Student: How does a binder grip a site where greasy side chains lie right beside charged ones?

Tutor: It has to cover the nonpolar surface without stripping water from charges and leaving them unpartnered. That is the problem on PduJ, a bacterial microcompartment shell protein. All structures and outcomes here are model predictions, untested by experiment.

Student: The target sequence is: MNNALGLVETKGLVGAIEAADAMVKSANVQLVGYEKIGSGLITVMVRGDVGAVKAAVDAGSAAASAVGEVKSCHVIPRPHSDVEAILPKSA

The starting minibinder is: DWEGLFKGVPISELKEVLSHIDQSDFSFEVLRQLMAPLIREVIKKDDESLLRQGARVFVKVARKDSILADILGRVVKESGSKSMLKQVIEAAQ

Here is the predicted structure of the unmutated complex.
Amino acid sequence: MNNALGLVETKGLVGAIEAADAMVKSANVQLVGYEKIGSGLITVMVRGDVGAVKAAVDAGSAAASAVGEVKSCHVIPRPHSDVEAILPKSA
Amino acid sequence: DWEGLFKGVPISELKEVLSHIDQSDFSFEVLRQLMAPLIREVIKKDDESLLRQGARVFVKVARKDSILADILGRVVKESGSKSMLKQVIEAAQ
């Protein structure tokens, strides 16, 4: 039940990399993947317990905002199992 | 390993990414996931200035972490890119 999902969507690669770095530095979360939608939009995804994921998304969006545009961020505390099936494959 | 992240990214944006890595203190966890796909796309572009900038940055981070050093050596060897090999050797001096 500690499989919350955090998402930070950025415009551009630099913002996405900054978000990923800040997320893993700020909380005990696992980088699970990215989604590249087109038009330069990239979503970085992390998992962990809900408190860790909330902290990571806050830190990641703040860091990404300093170097670029953050389009959205979300925390999904208890994603349904069907959501799990559509996520990018991680390790 | 975020294979595909840099696919189709133009040279100018790859240079921006490299510059940012050069000027920032990213965690090795993040760099270890980025390195292989970034090196591969830089090699694929085969642009002299991008290769030079990339090699300088890749060698710089590889000196700080043995896993990154292994990734750099393996990917350059696998690619067969003489151009990248030349630039890596020059950057290491």

How do they meet?

Tutor: The binder's opening loop runs along target Y34 and K36, its first helix covers target L13 and V14, and the following loop and second helix face target I17, D21 and K25.

Student: What does the binder change G4W/V9I/V17W/S27E do?

Tutor: Computed binding goes down sharply. Originally, loop residue G4 grazes the target, V9 and V17 rest on target L13, and S27 hydrogen-bonds to target D21. The variant has no reliable placement. Crowding, or repulsion between glutamate and D21, could contribute, but no change is isolated.

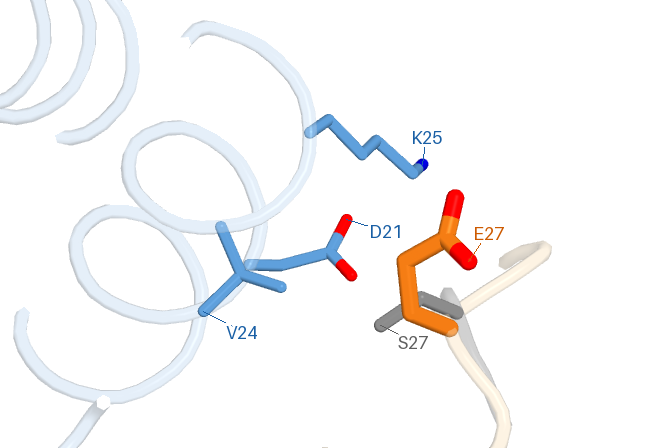
S27E near target D21, V24 and K25, with the old side chain gray, the new one orange and target residues blue. Each close-up shows one of several predicted models, with close polar atoms joined by dashes; a bond that most other predictions lack is treated as absent in the text.

Student: And D25S?

Tutor: Predicted affinity holds about level, so the start remains the current lead. Either loop residue bonds to target K25 through its backbone, which may make the side chain unimportant.

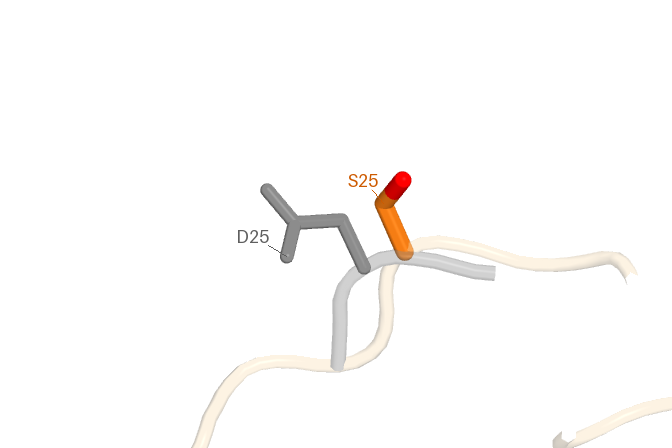
D25S, with no target residue near enough to draw.

Student: How about F6W/E13L/F26N/L34H?

Tutor: It comes out behind in the prediction. In the lead, F6, F26 and L34 touch target I17, while E13 hydrogen-bonds to the backbone of target L13. Leucine cannot make that side-chain bond, and polar replacements may suit I17 poorly, but the new arrangement is uncertain.

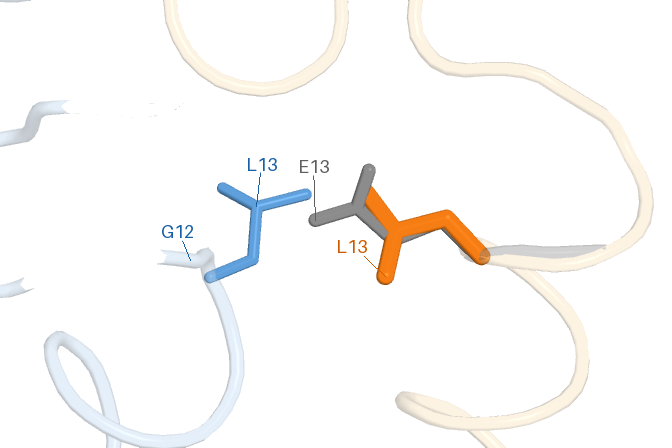
E13L near target G12 and L13, with the variant laid onto the earlier design's pose.

Student: What happens with K7Q?

Tutor: Predicted affinity rises, making this the current lead. The loop keeps its backbone bond to target K36, and binder W2 gains contact with target G33. Removing a positive charge near a lysine might help, though the contacts don't establish that.

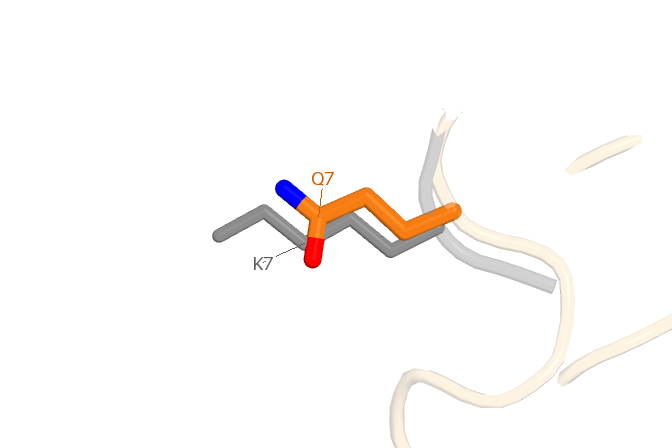
K7Q, with no target residue close enough to show.

Student: And V30Y?

Tutor: By the model, it is less likely to bind. V30, in the second helix, nestles against target A20 and D21. Tyrosine is probably too large there, although the variant cannot be placed reliably.

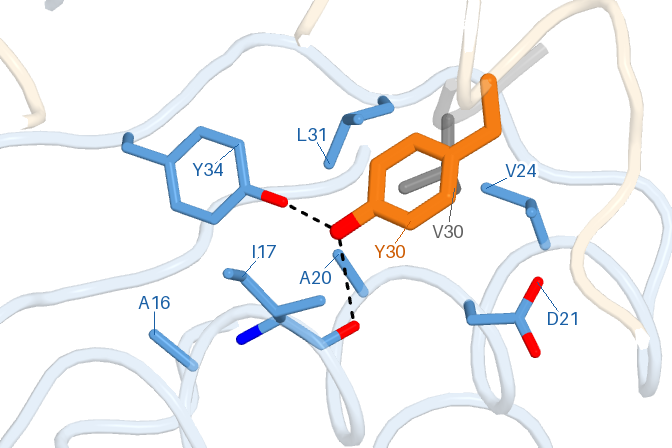
V30Y among target I17, A20, D21, V24 and Y34.

Student: What about L34F?

Tutor: Computed binding goes down. Either side chain reaches target I17 from the second helix, but binder E29 leaves target V24, and a backbone bond to target Y34 passes from binder E3 to G4. The ring may nudge the binder out of position.

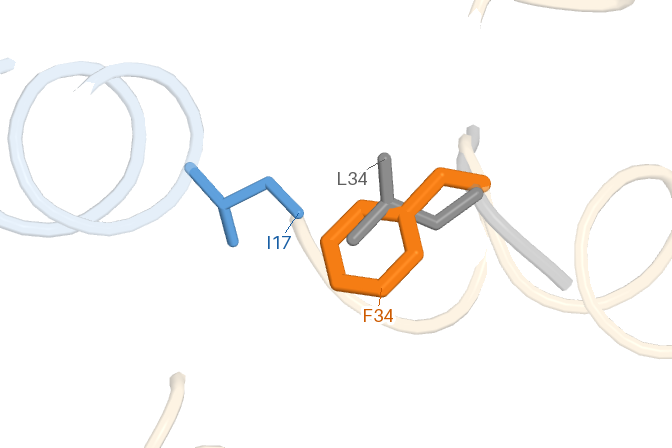
L34F beside target I17.

Student: How does W2Y/L5M/E16R/V30A fare?

Tutor: Predicted affinity falls. The lead's W2 and L5 lie against target Y34, E16 against target V14, and V30 against target A20. Several packing points change together, and without a dependable structure the cause stays open.

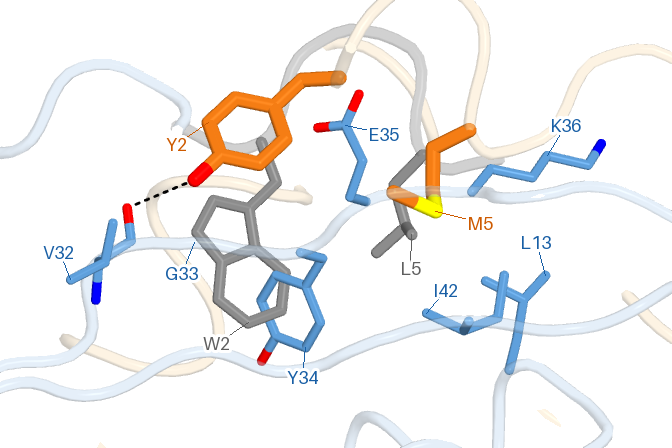
L5M and W2Y near target L13, G33, Y34, K36 and I42.

Student: And L5I/F26I/S27V/V30S?

Tutor: This step also comes out behind in the prediction. I5 preserves leucine's contacts, but I26 loses target I17 and E18, V27 keeps only the backbone hydrogen bond to target D21, and S30 scarcely reaches the surface. Thinner nonpolar packing is a plausible cause.

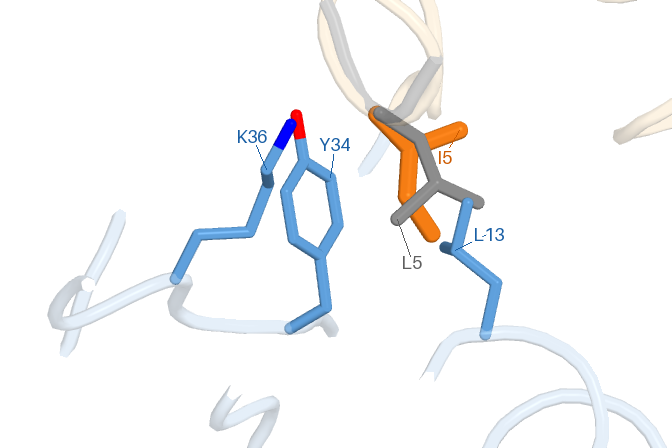
L5I beside target L13, Y34 and K36.

Student: What of L5Q/Q7G/E29L/V30A?

Tutor: The model makes it far less likely to bind. Beforehand, L5 and Q7 form backbone bonds to target K36, while E29 and V30 touch target V24 and A20, respectively. No trustworthy pose emerges. A more polar, floppier opening loop could be part of the trouble.

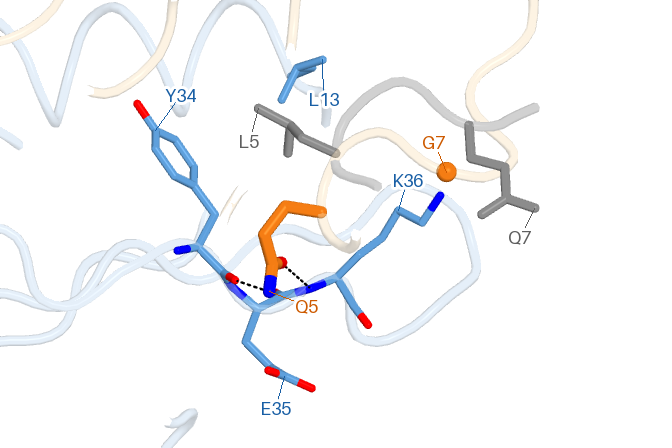
L5Q and Q7G near target L13, Y34, E35 and K36.

Student: What does F26L do?

Tutor: Computed binding goes up greatly, and this becomes the current lead. The loop residue still covers target I17 and D21 but no longer touches E18. Leucine may supply enough nonpolar contact without pressing a broad ring against acidic groups.

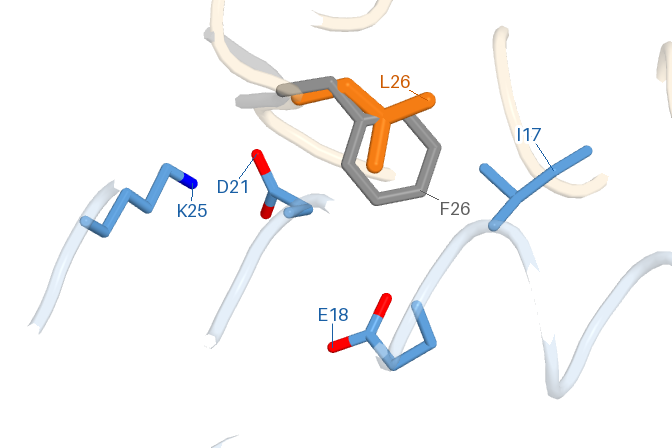
F26L beside target I17, E18, D21 and K25.

Student: And E3M/L5Y/E13Q/L26V?

Tutor: Predicted affinity falls steeply. In the lead, E3 and L5 make backbone bonds to target Y34, E13 bonds to target L13, and L26 covers target I17. The replacements' contacts are unresolved, so none can be singled out.

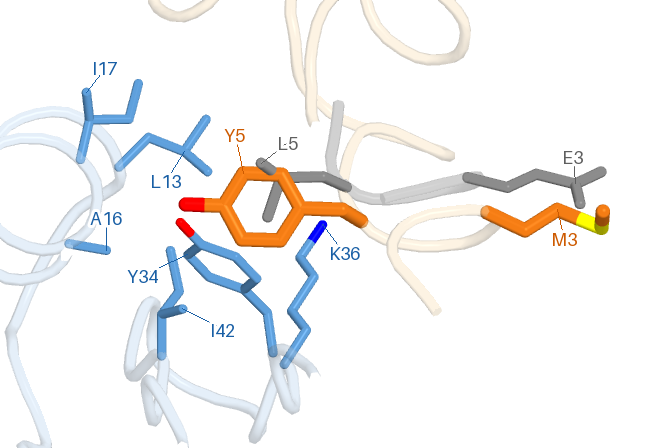
L5Y and E3M near target L13, I17, Y34, K36 and I42.

Student: What about the reversal, Q7K?

Tutor: The prediction is essentially a tie, and Q7 stays. The backbone bond to target K36 survives either way. Glutamine's earlier advantage apparently depends on context, which weakens a simple charge explanation.

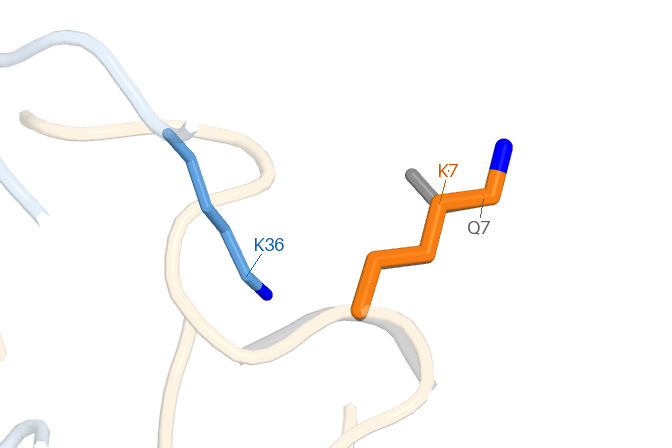
Q7K beside target K36.

Student: How does S27P turn out?

Tutor: It comes out far behind in the prediction. S27, just before the second helix, bonds to target D21 through both backbone and side chain. The new pose is uncertain, but proline has neither an amide hydrogen nor a hydroxyl, so presumably both bonds go.

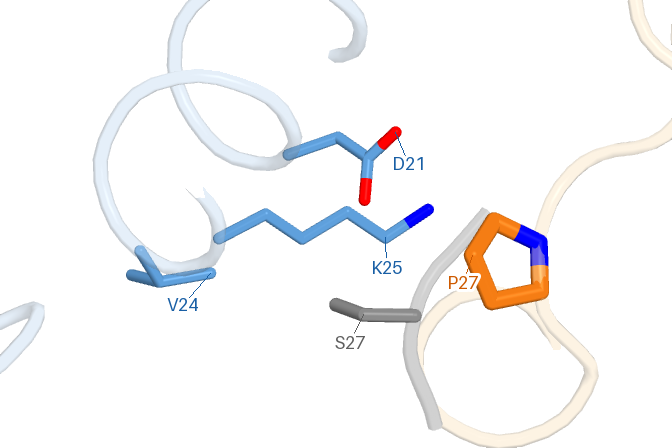
S27P near target D21, V24 and K25.

Student: And S27A?

Tutor: Predicted affinity rises, and A27 joins the current lead. Alanine keeps the backbone bond to target D21 and touches target K25, though binder E29 slips off target V24. The hydroxyl looks dispensable, suggesting that proline's problem lies in the backbone.

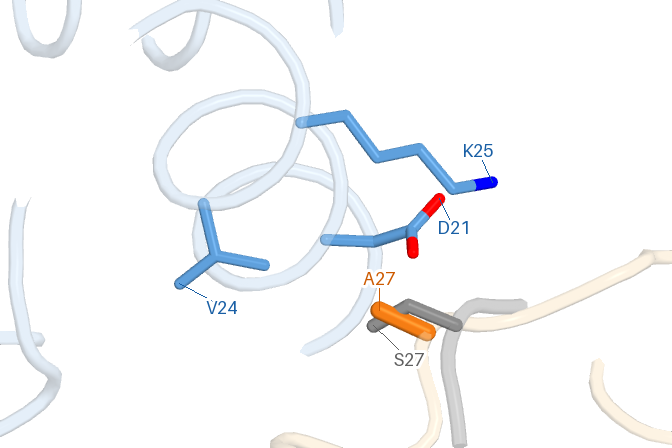
S27A near target D21, V24 and K25.

Student: What does L5Y do alone?

Tutor: Computed binding goes down a long way. Tyrosine still touches target L13 and Y34, and reaches I42, but the position's backbone bonds to target Y34 and K36 vanish, as does binder E3's bond. The ring probably pries the loop away.

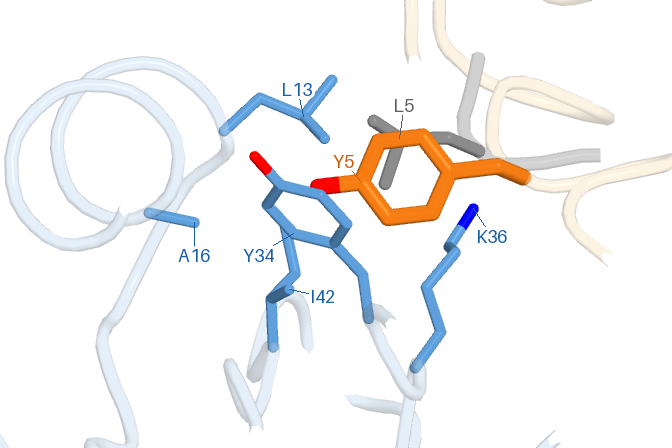
L5Y among target L13, A16, Y34, K36 and I42.

Student: And G4W alone?

Tutor: Binding is less likely, by the model. Where glycine hardly touches, W4 makes a backbone bond to target Y34, but binder E3 loses its own, and W2 loses target V44. The added bulk seems to rearrange the loop.

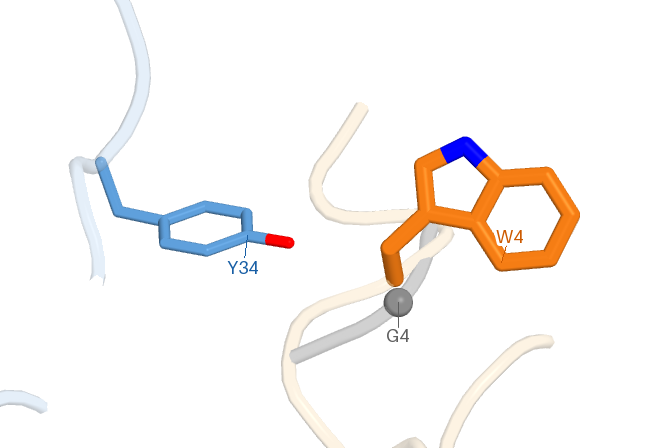
G4W beside target Y34.

Student: How about L26H?

Tutor: Predicted affinity falls. Histidine trades packing against target I17 and D21 for a hydrogen bond to E18, and binder D25 loses its bond to target K25. New backbone bonds from binder G4, and F6 reaching target I17, apparently don't compensate.

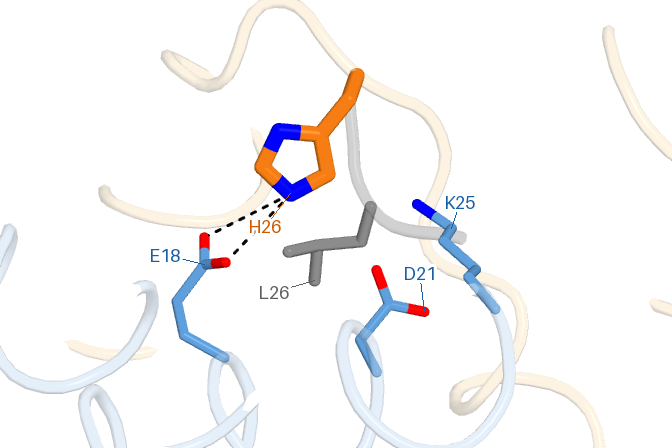
L26H near target E18, D21 and K25, with the old binder laid onto the new pose.

Student: And D1S/W2N/H20F/Q33S?

Tutor: It comes out ahead in the prediction and becomes the current lead. In the first helix, F20 gives up histidine's bond to target E18 but adds packing against I17. In the second, S33 bonds to target Y34, where glutamine has no steady contact. Position 1 stays marginal, and N2 retains only target Y34 from tryptophan's broad footprint. Binder L5 gains target I42 and binder L34 gains target Y34, while the opening loop's backbone bonds to Y34 disappear. The gain belongs to the whole set.

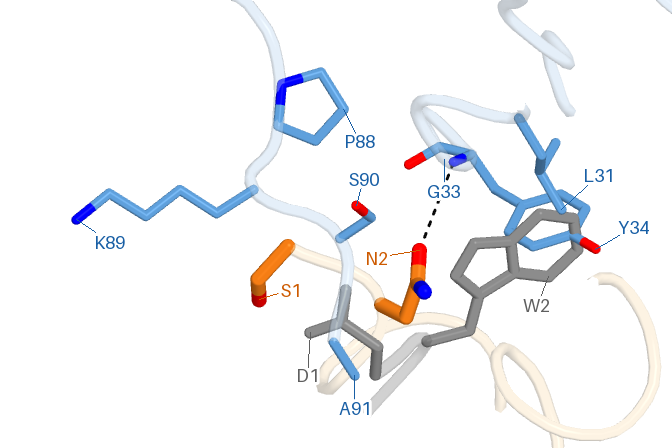
W2N and D1S near target L31, G33, Y34 and P88 through A91.

Student: Which design is best overall?

Tutor: The one carrying D1S/W2N/K7Q/H20F/F26L/S27A/Q33S, with a confidently modelled interface and predicted binding far above the start: SNEGLFQGVPISELKEVLSFIDQSDLAFEVLRSLMAPLIREVIKKDDESLLRQGARVFVKVARKDSILADILGRVVKESGSKSMLKQVIEAAQ

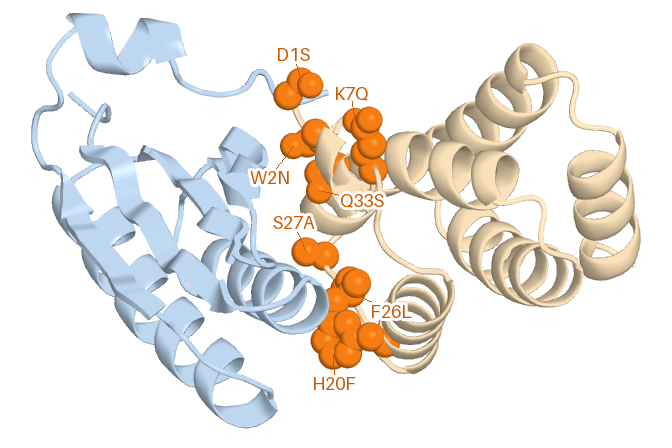
The whole final complex, with the target pale blue, the binder pale orange and side chains that differ from the start as orange spheres.

Student: So what does this target want from a binder?

Tutor: The predictions favor closely fitted nonpolar cover over target L13 and I17. Binder L5, F6, V9 and V17 gather around the former, and F20, L26 and L34 around the latter. Leucine is the preferred residue among those tried at binder positions 5, 26 and 34, and valine at 30. F20 and the hydrogen-bonding S33 have support only as part of a group.

Target D21, K25 and K36 are met through backbone hydrogen bonds, from binder 27, from 25, and from 5 and 7, respectively. Position 27 does best with small alanine, 25 accepts aspartate or serine, and glutamine at 7 matches or beats lysine.

The predictions disfavor proline at 27, histidine or phenylalanine at 26, and the large aromatics tried at 4, 5, 30 and 34. An extra hydrogen bond is no guarantee of higher computed affinity here, where fit seems to matter more.